Side chains at an antibody interface with CutA1

The target is CutA1, a divalent ion tolerance protein from Desulfovibrionaceae: MSVTLVYITAGDAQEAREIGAELVMRHLAACVNIFDKMESMYWWEGEIKTASEVVLIAKTSPELVGKLTEAVKNLHSYDCPCVVALESKEGNEEFFKWVHSHTS

The starting binder is an antibody Fv: VH: EVQLVQSGAEVKKPGSSVKVSCKASGGSSSVGLLSWVRQAPGQGLEWMGVIRAITGYTNYAQKFQGRVTITADESTSTAYMELSSLRSEDTAVYYCARGALHSRALAYWGQGTLVTVSS VL: NFMLTQPHSVSESPGKTVTISCTRSSGSIGDRKVQWYQQRPGSAPTTVIYEDDQRPSGVPDRFSGSIDSSSNSASLTISGLKTEDEADYYCQSPLNAKNRLVFGGGTKLTVL

In silico complex, binder last:
Amino acid sequence: MSVTLVYITAGDAQEAREIGAELVMRHLAACVNIFDKMESMYWWEGEIKTASEVVLIAKTSPELVGKLTEAVKNLHSYDCPCVVALESKEGNEEFFKWVHSHTS
Amino acid sequence: EVQLVQSGAEVKKPGSSVKVSCKASGGSSSVGLLSWVRQAPGQGLEWMGVIRAITGYTNYAQKFQGRVTITADESTSTAYMELSSLRSEDTAVYYCARGALHSRALAYWGQGTLVTVSS
Amino acid sequence: NFMLTQPHSVSESPGKTVTISCTRSSGSIGDRKVQWYQQRPGSAPTTVIYEDDQRPSGVPDRFSGSIDSSSNSASLTISGLKTEDEADYYCQSPLNAKNRLVFGGGTKLTVL
């Protein structure tokens, strides 16, 4: 039994909170963490640009990653949002059970 | 470079429907996250709705709920906006506009399609 | 839901600086990022500022954007005003995470 962390970036804190709340309410994630005040750096039209963004980390069961990704895409303001799944290998088994019980 | 090319001008009678197309070209991506925005003569920009083409997700402004349908055909890289029960106040230029990959800007705009509703 | 209010028109002489305001009706202007579009007569809009204060490639650095939380507004500032800057300008913000958008009413800039 494993848990998948899904790394998501959002354009602002309100977007992150709205997406996070929706994922939890739909049982697509057991919980989310929201990290405000993140600075991004990226290439744009031949220049390195910066932006102020927000990180959202969702904890879910591996079988729900597809549905979670589709929900985030539909809610997200970006055309190509960052939604990246990271599989766990080991961890607190009791927390893993808790995640699965809230994503079934 | 992404370009959005819209269908030509239309003249319609009240009570009829219009379907405007918006074809994306010059890029490797699909229709993407695409909004329809209209502008009545001498008036401002008015957001009508959005489609995320790859999932089929849509959302419409309340004013147009029940009269507007936005669709996309990924095989042709084309989006469509259909507005029904046309009235004279629907006379406007209709734009499609594609969201930016990693920001909230409407980064690419079509040339606009004039729809005239007159008896 | 909220509205964005802009002055109907502004005017200024070439070489001067003009500021166009965009006031949010409810909630904080800082809760959502603001975009600005320029529309010349007969043309589709183009982006001049996105994400509050960022310029797309090709937009001169005399265009700048800012946020003022005390007046609950965003501003577009154009310095070194040129006759080609005569256009309509619209602010825009997301309403919610479900991809709904709102535009300001637009401001006609006249360069005298």

Binder residues carry H: (heavy) or L: (light) and are numbered sequentially along each chain; unprefixed residues are the target's. Every structure here is modelled, and every verdict on binding is a prediction from those models rather than a measurement.

The site includes the target loop from His76 to Pro81, where Asp79 meets H:Leu33, H:Arg52, H:Arg98, H:Ala100 and H:Leu101. CDR-H2 touches the preceding helix at Lys73 and Asn74, while L:Arg32 pairs with acidic Asp12 and Glu18. Each candidate is built on, and compared with, the best design so far.

If L:p.Tyr50Phe/L:p.Ala97His is made, is binding stronger or weaker? Neither: predicted binding is comparable, and the starting design stays. Framework residue L:Phe50 rests against Trp44, which the tyrosine only grazes, but CDR-L3's L:His97 loses alanine's packing and backbone hydrogen bond with Glu18. Gain and loss may cancel.

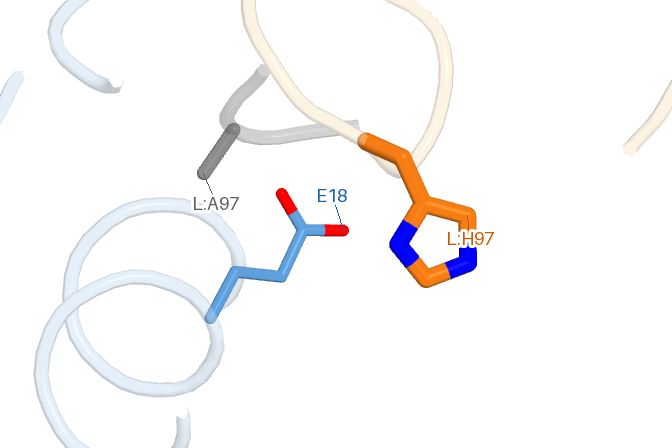
L:p.Ala97His beside Glu18, with the old binder laid onto the new pose, the old side chain gray, the new orange and the target blue. Dashes in these pictures mark polar contacts in a single prediction; some don't hold up in repeat predictions, and the text doesn't count them.

Does H:p.His102Phe/L:p.Lys98Gly make the association less stable? No, it is predicted to be more stable, and both mutations carry forward. In CDR-H3, H:Phe102 gives up histidine's hydrogen bond to the Cys80 backbone but still lies against that residue, which may suit a nonpolar ring. L:Gly98, like the lysine, makes little contact, though it could share the credit.

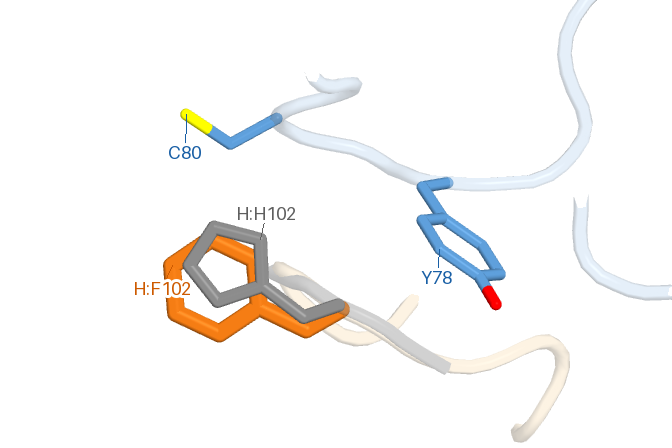
H:p.His102Phe beside Tyr78 and Cys80.

How does H:p.Arg98Lys/L:p.Arg32Tyr/L:p.Gly98Asp affect the bound state? It is predicted to be greatly destabilised, with no reliable pose. Tyrosine cannot reproduce L:Arg32's salt bridges to Asp12 and Glu18, and lysine may reach Asp79 less well than H:Arg98 does.

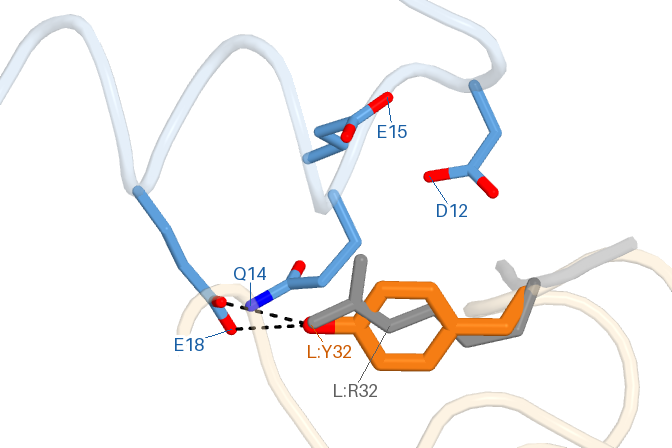
L:p.Arg32Tyr with Asp12, Gln14, Glu15 and Glu18.

With H:p.Gly32Ala/H:p.Leu33Met, is binding stronger or weaker? Much weaker, by prediction, and the binder's placement is uncertain. Beforehand, H:Gly32 brushes Asp79 and H:Leu33 holds it through packing and a backbone hydrogen bond. Reshaping this stretch of CDR-H1 may spoil that fit.

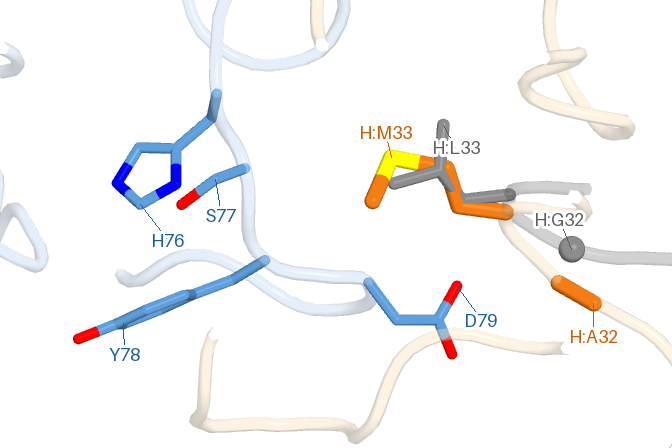
H:p.Gly32Ala/H:p.Leu33Met beside His76 through Asp79.

Does H:p.Ser30Arg/H:p.Gly99Arg make the association less stable? No, predicted stability rises, and both mutations are kept. In CDR-H1, H:Arg30 forms a salt bridge with Asp79 where serine has no lasting contact. In CDR-H3, H:Arg99 hydrogen-bonds to the Ser77 backbone, whereas glycine only skims Asp79. Long, positive donors seem to suit this loop's oxygens.

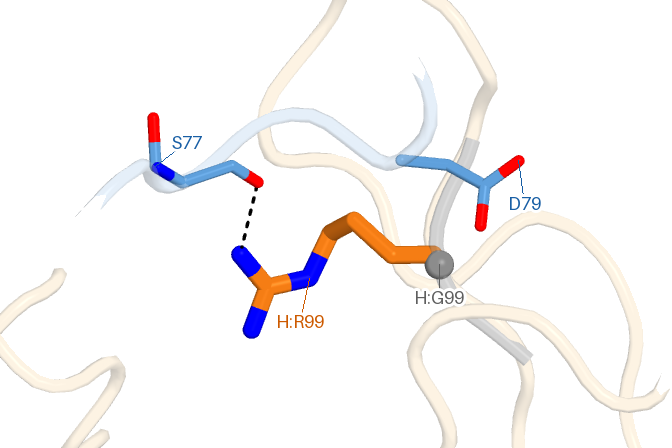
H:p.Gly99Arg with Ser77 and Asp79.

What does H:p.Leu101Asp/H:p.Ser103Leu/L:p.Asn99Glu do to the bound state? It sharply destabilises the modelled complex, leaving no dependable pose. H:Leu101 lies against Trp44, Asp79 and Cys80, where aspartate would probably sacrifice packing and repel Asp79. Enlarging the lightly engaged H:Ser103, or disturbing L:Asn99's bonds to the Asn74 and His76 backbone, may also hurt.

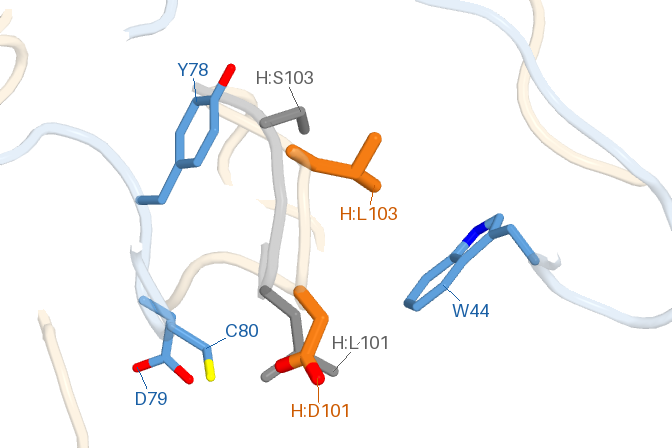
H:p.Leu101Asp/H:p.Ser103Leu laid onto the earlier pose, with Trp44, Tyr78, Asp79 and Cys80.

If H:p.Ile54Asp/H:p.Arg104Gly/L:p.Pro94Gly is made, is binding stronger or weaker? Stronger, by prediction, and all three carry forward. CDR-H2's H:Asp54 turns a glancing contact with Lys73 into a salt bridge. H:Gly104 surrenders arginine's packing and Asp12 salt bridge, but L:Asp31 gains a bridge to Arg17 and L:Lys33 settles against Gly11. Less bulk in CDR-H3 may let the light chain approach. L:Gly94, like the proline, has no consistent contact.

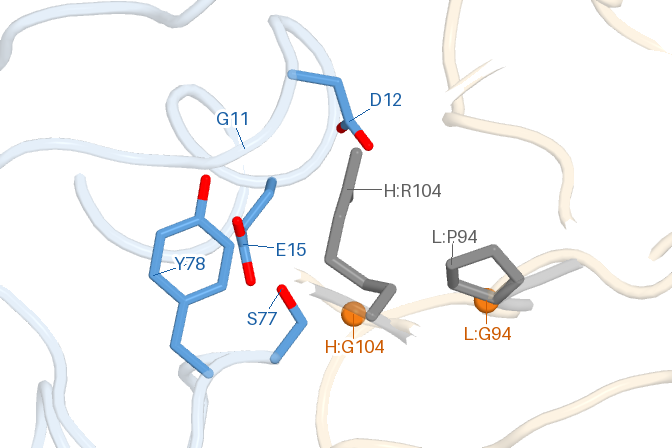
H:p.Arg104Gly/L:p.Pro94Gly with Gly11, Asp12, Glu15, Ser77 and Tyr78.

Does H:p.Tyr57Leu/H:p.Gly104Phe/L:p.Ala97Asn make the association less stable? Yes, predicted stability falls steeply. H:Leu57 keeps contact with Asn74, and H:Phe104 adds packing against Gly11, Asp12, Ser77 and Tyr78. However, L:Asn97 largely releases Glu18 and L:Asp31 loses its Arg17 bridge, so the ring may displace better interactions.

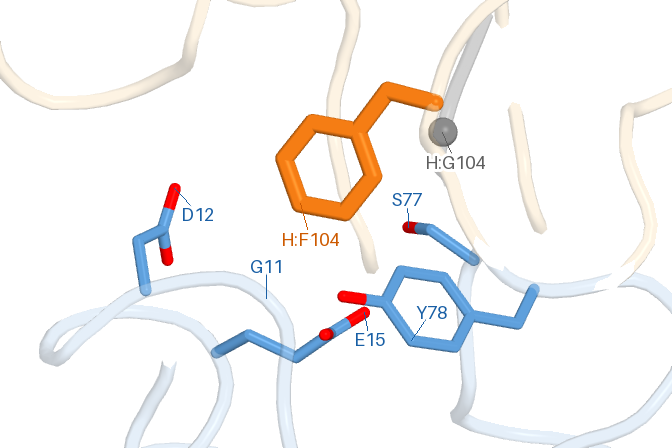
H:p.Gly104Phe among Gly11, Asp12, Glu15, Ser77 and Tyr78.

How does H:p.Gly32Tyr/H:p.Arg52Glu/L:p.Asp31His affect the bound state? It is predicted to be severely destabilised, without a trustworthy pose. Glutamate cannot donate H:Arg52's hydrogen bonds to the backbone of Lys73, Tyr78 and Asp79. Histidine removes the charge that pairs with Arg17, and tyrosine may crowd Asp79.

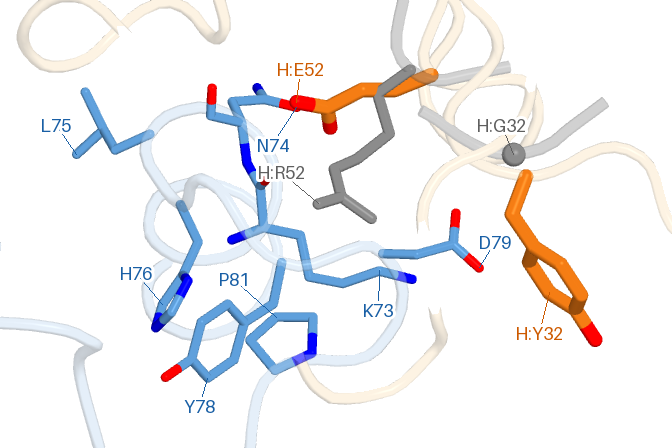
H:p.Gly32Tyr/H:p.Arg52Glu near Lys73, His76, Tyr78 and Asp79.

With H:p.Ala100Lys/L:p.Arg32His, is binding stronger or weaker? Weaker, by prediction. H:Lys100 keeps the backbone bond to Asp79 and adds contact with Trp44. L:His32 still touches Gln14 but loses the Asp12 and Glu18 salt bridges, a likely cost of a shorter, mostly neutral side chain.

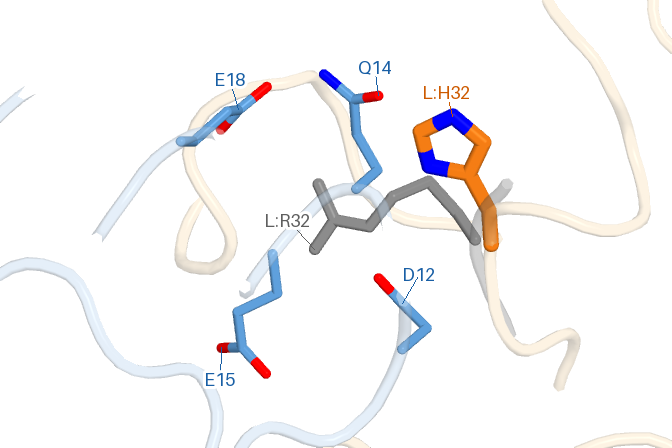
L:p.Arg32His with Asp12, Gln14, Glu15 and Glu18.

Does H:p.Arg52Thr/H:p.Gly104Glu make the association less stable? Yes, computed stability drops. H:Thr52 appears too short to keep arginine's hydrogen bonds to the target backbone. H:Glu104 brings negative charge close to Asp12 and Glu15, and the light chain loses its bridges to Arg17 and Glu18.

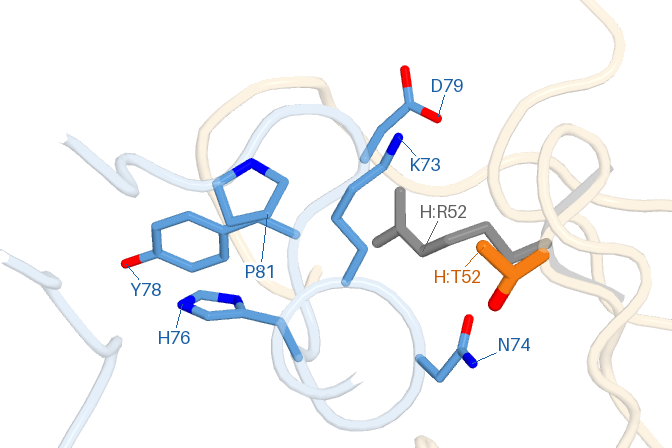
H:p.Arg52Thr near Lys73, Asn74, Tyr78 and Asp79.

What does H:p.Thr55Ile/H:p.Gly104Val/L:p.Arg32Phe do to the bound state? It greatly destabilises the modelled complex, and no convincing pose emerges. Isoleucine lacks H:Thr55's hydroxyl for bonding to Asn74, phenylalanine lacks the charge for Asp12 and Glu18, and valine adds bulk near Ser77 and Tyr78. Any of these could contribute.

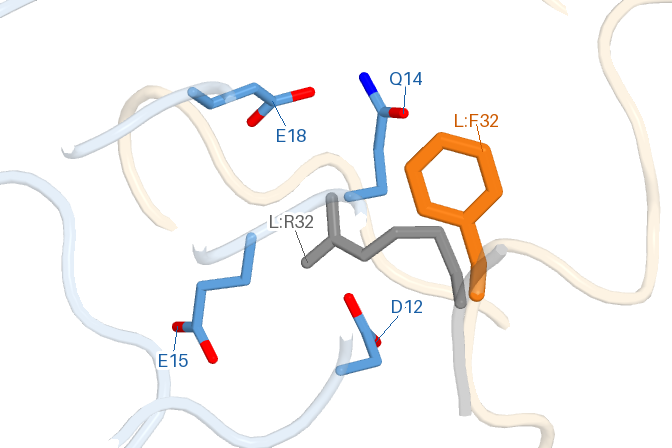
L:p.Arg32Phe with Asp12, Gln14, Glu15 and Glu18.

If H:p.Leu101Ala/L:p.Gly94Ala is made, is binding stronger or weaker? Neither: the prediction is comparable, and the candidate is not kept. H:Ala101 loses leucine's packing but retains the backbone bond to Cys80, suggesting that a large side chain is dispensable here. L:Ala94, like glycine, finds no steady partner.

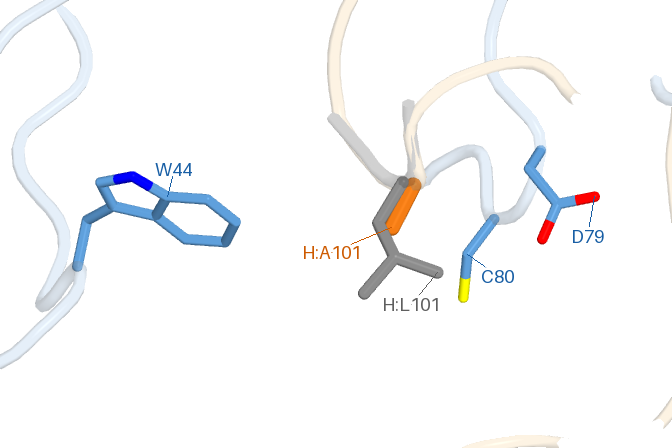
H:p.Leu101Ala beside Trp44, Asp79 and Cys80.

Does L:p.Gly94Asp/L:p.Asn99Gly make the association less stable? No, predicted stability is about the same, and the best design so far stands. L:Asp94 only grazes Ser77. L:Gly99 loses asparagine's bond to the His76 backbone, but L:Gly98 gains a backbone bond with Leu75, which may compensate.

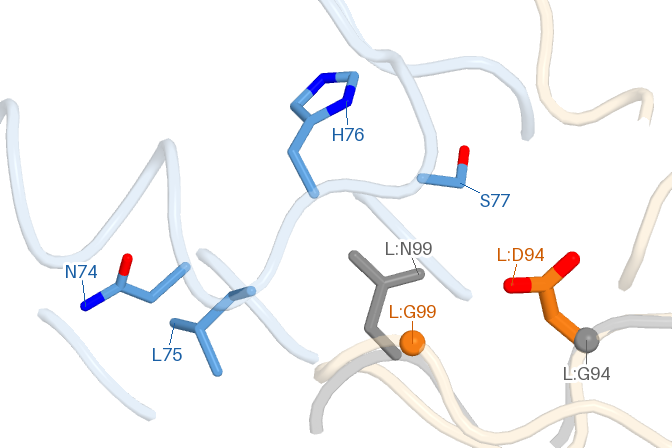
L:p.Gly94Asp/L:p.Asn99Gly beside Asn74 through Ser77.

How does H:p.Leu33Ala/H:p.Arg52Asn/H:p.Phe102Ile affect the bound state? It is predicted to be strongly destabilised. H:Asn52 loses arginine's grip on the target backbone, H:Ala33 keeps Asp79 but loses Ser77, and H:Ile102 trades Cys80 for Tyr42. Together they probably loosen the hold around Asp79.

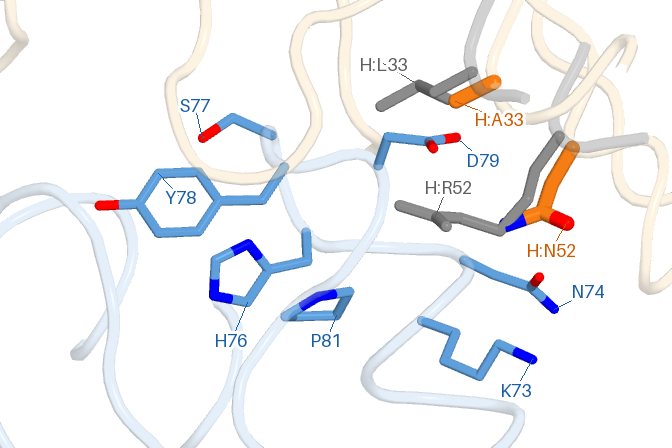
H:p.Leu33Ala/H:p.Arg52Asn near Lys73, Ser77, Tyr78 and Asp79.

With H:p.Leu101Tyr/L:p.Arg32Tyr, is binding stronger or weaker? It is expected to be weaker. H:Tyr101 preserves leucine's contacts, whereas L:Tyr32 keeps Gln14 but forfeits the Asp12 and Glu18 bridges. The missing charge is the likelier cause.

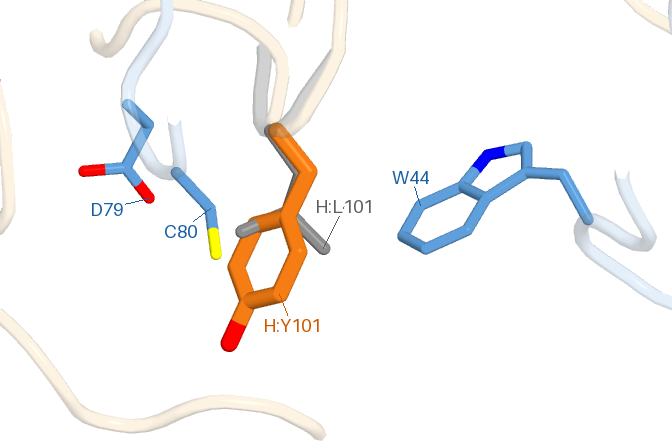
H:p.Leu101Tyr beside Trp44, Asp79 and Cys80.

Does H:p.Arg52Ser/H:p.Arg99Tyr make the association less stable? Yes, it is predicted to be far less stable. H:Ser52 merely brushes Lys73 and Asn74, and H:Tyr99 loses the hydrogen bond to Ser77. Neither hydroxyl seems able to replace arginine as a donor to the target backbone.

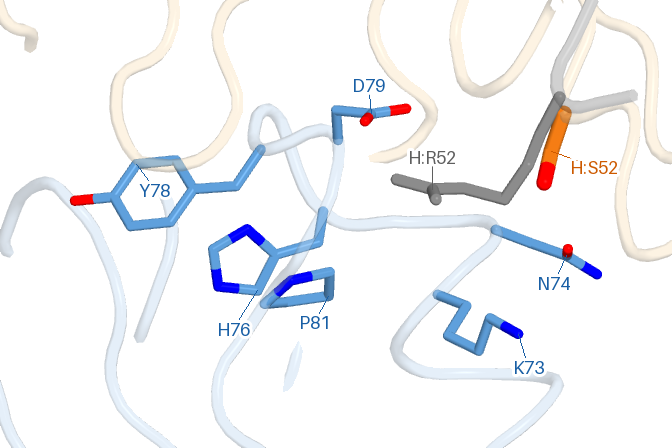
H:p.Arg52Ser near Lys73, Asn74, Tyr78 and Asp79.

The best design overall carries H:p.Ser30Arg/H:p.Ile54Asp/H:p.Gly99Arg/H:p.His102Phe/H:p.Arg104Gly/L:p.Pro94Gly/L:p.Lys98Gly. It is predicted to bind far better than the start, with a confidently modelled interface.

Its sequence is: VH: EVQLVQSGAEVKKPGSSVKVSCKASGGSSRVGLLSWVRQAPGQGLEWMGVIRADTGYTNYAQKFQGRVTITADESTSTAYMELSSLRSEDTAVYYCARRALFSGALAYWGQGTLVTVSS VL: NFMLTQPHSVSESPGKTVTISCTRSSGSIGDRKVQWYQQRPGSAPTTVIYEDDQRPSGVPDRFSGSIDSSSNSASLTISGLKTEDEADYYCQSGLNAGNRLVFGGGTKLTVL

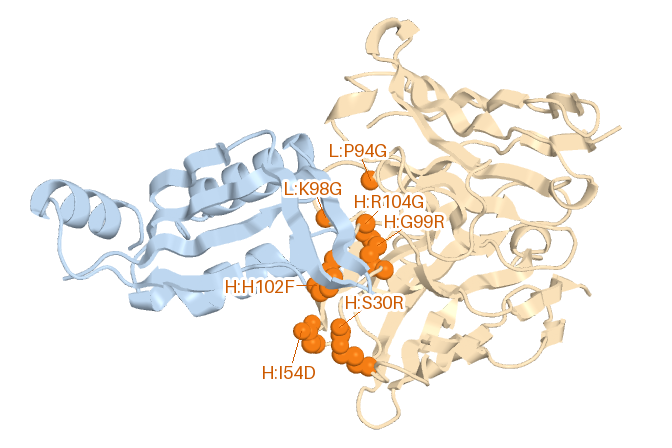
The whole final complex, with the target pale blue, the binder pale orange and side chains that differ from the start as orange spheres.

What does this target want from a binder? The predictions favor positive charge and hydrogen-bond donors around the Asp79 loop: H:Arg30 and H:Arg98 for the carboxylate, and H:Arg52 and H:Arg99 for the nearby backbone. H:Leu33, H:Ala100 and H:Leu101 add bonds from their own backbone, while nonpolar H:Phe102 covers Trp44 and Cys80. Around this core, they favor complementary partners: L:Arg32 for Asp12 and Glu18, L:Asp31 for Arg17, H:Asp54 for Lys73 and H:Thr55 for Asn74.

The predictions tolerate trimming H:Leu101 or L:Asn99, but disfavor every candidate that replaces H:Arg52 or L:Arg32, enlarges H:Gly32 or H:Gly104, or puts an acid in CDR-H3 beside the target's acids. Because the mutations always come in groups, these preferences are inferences from the overall pattern.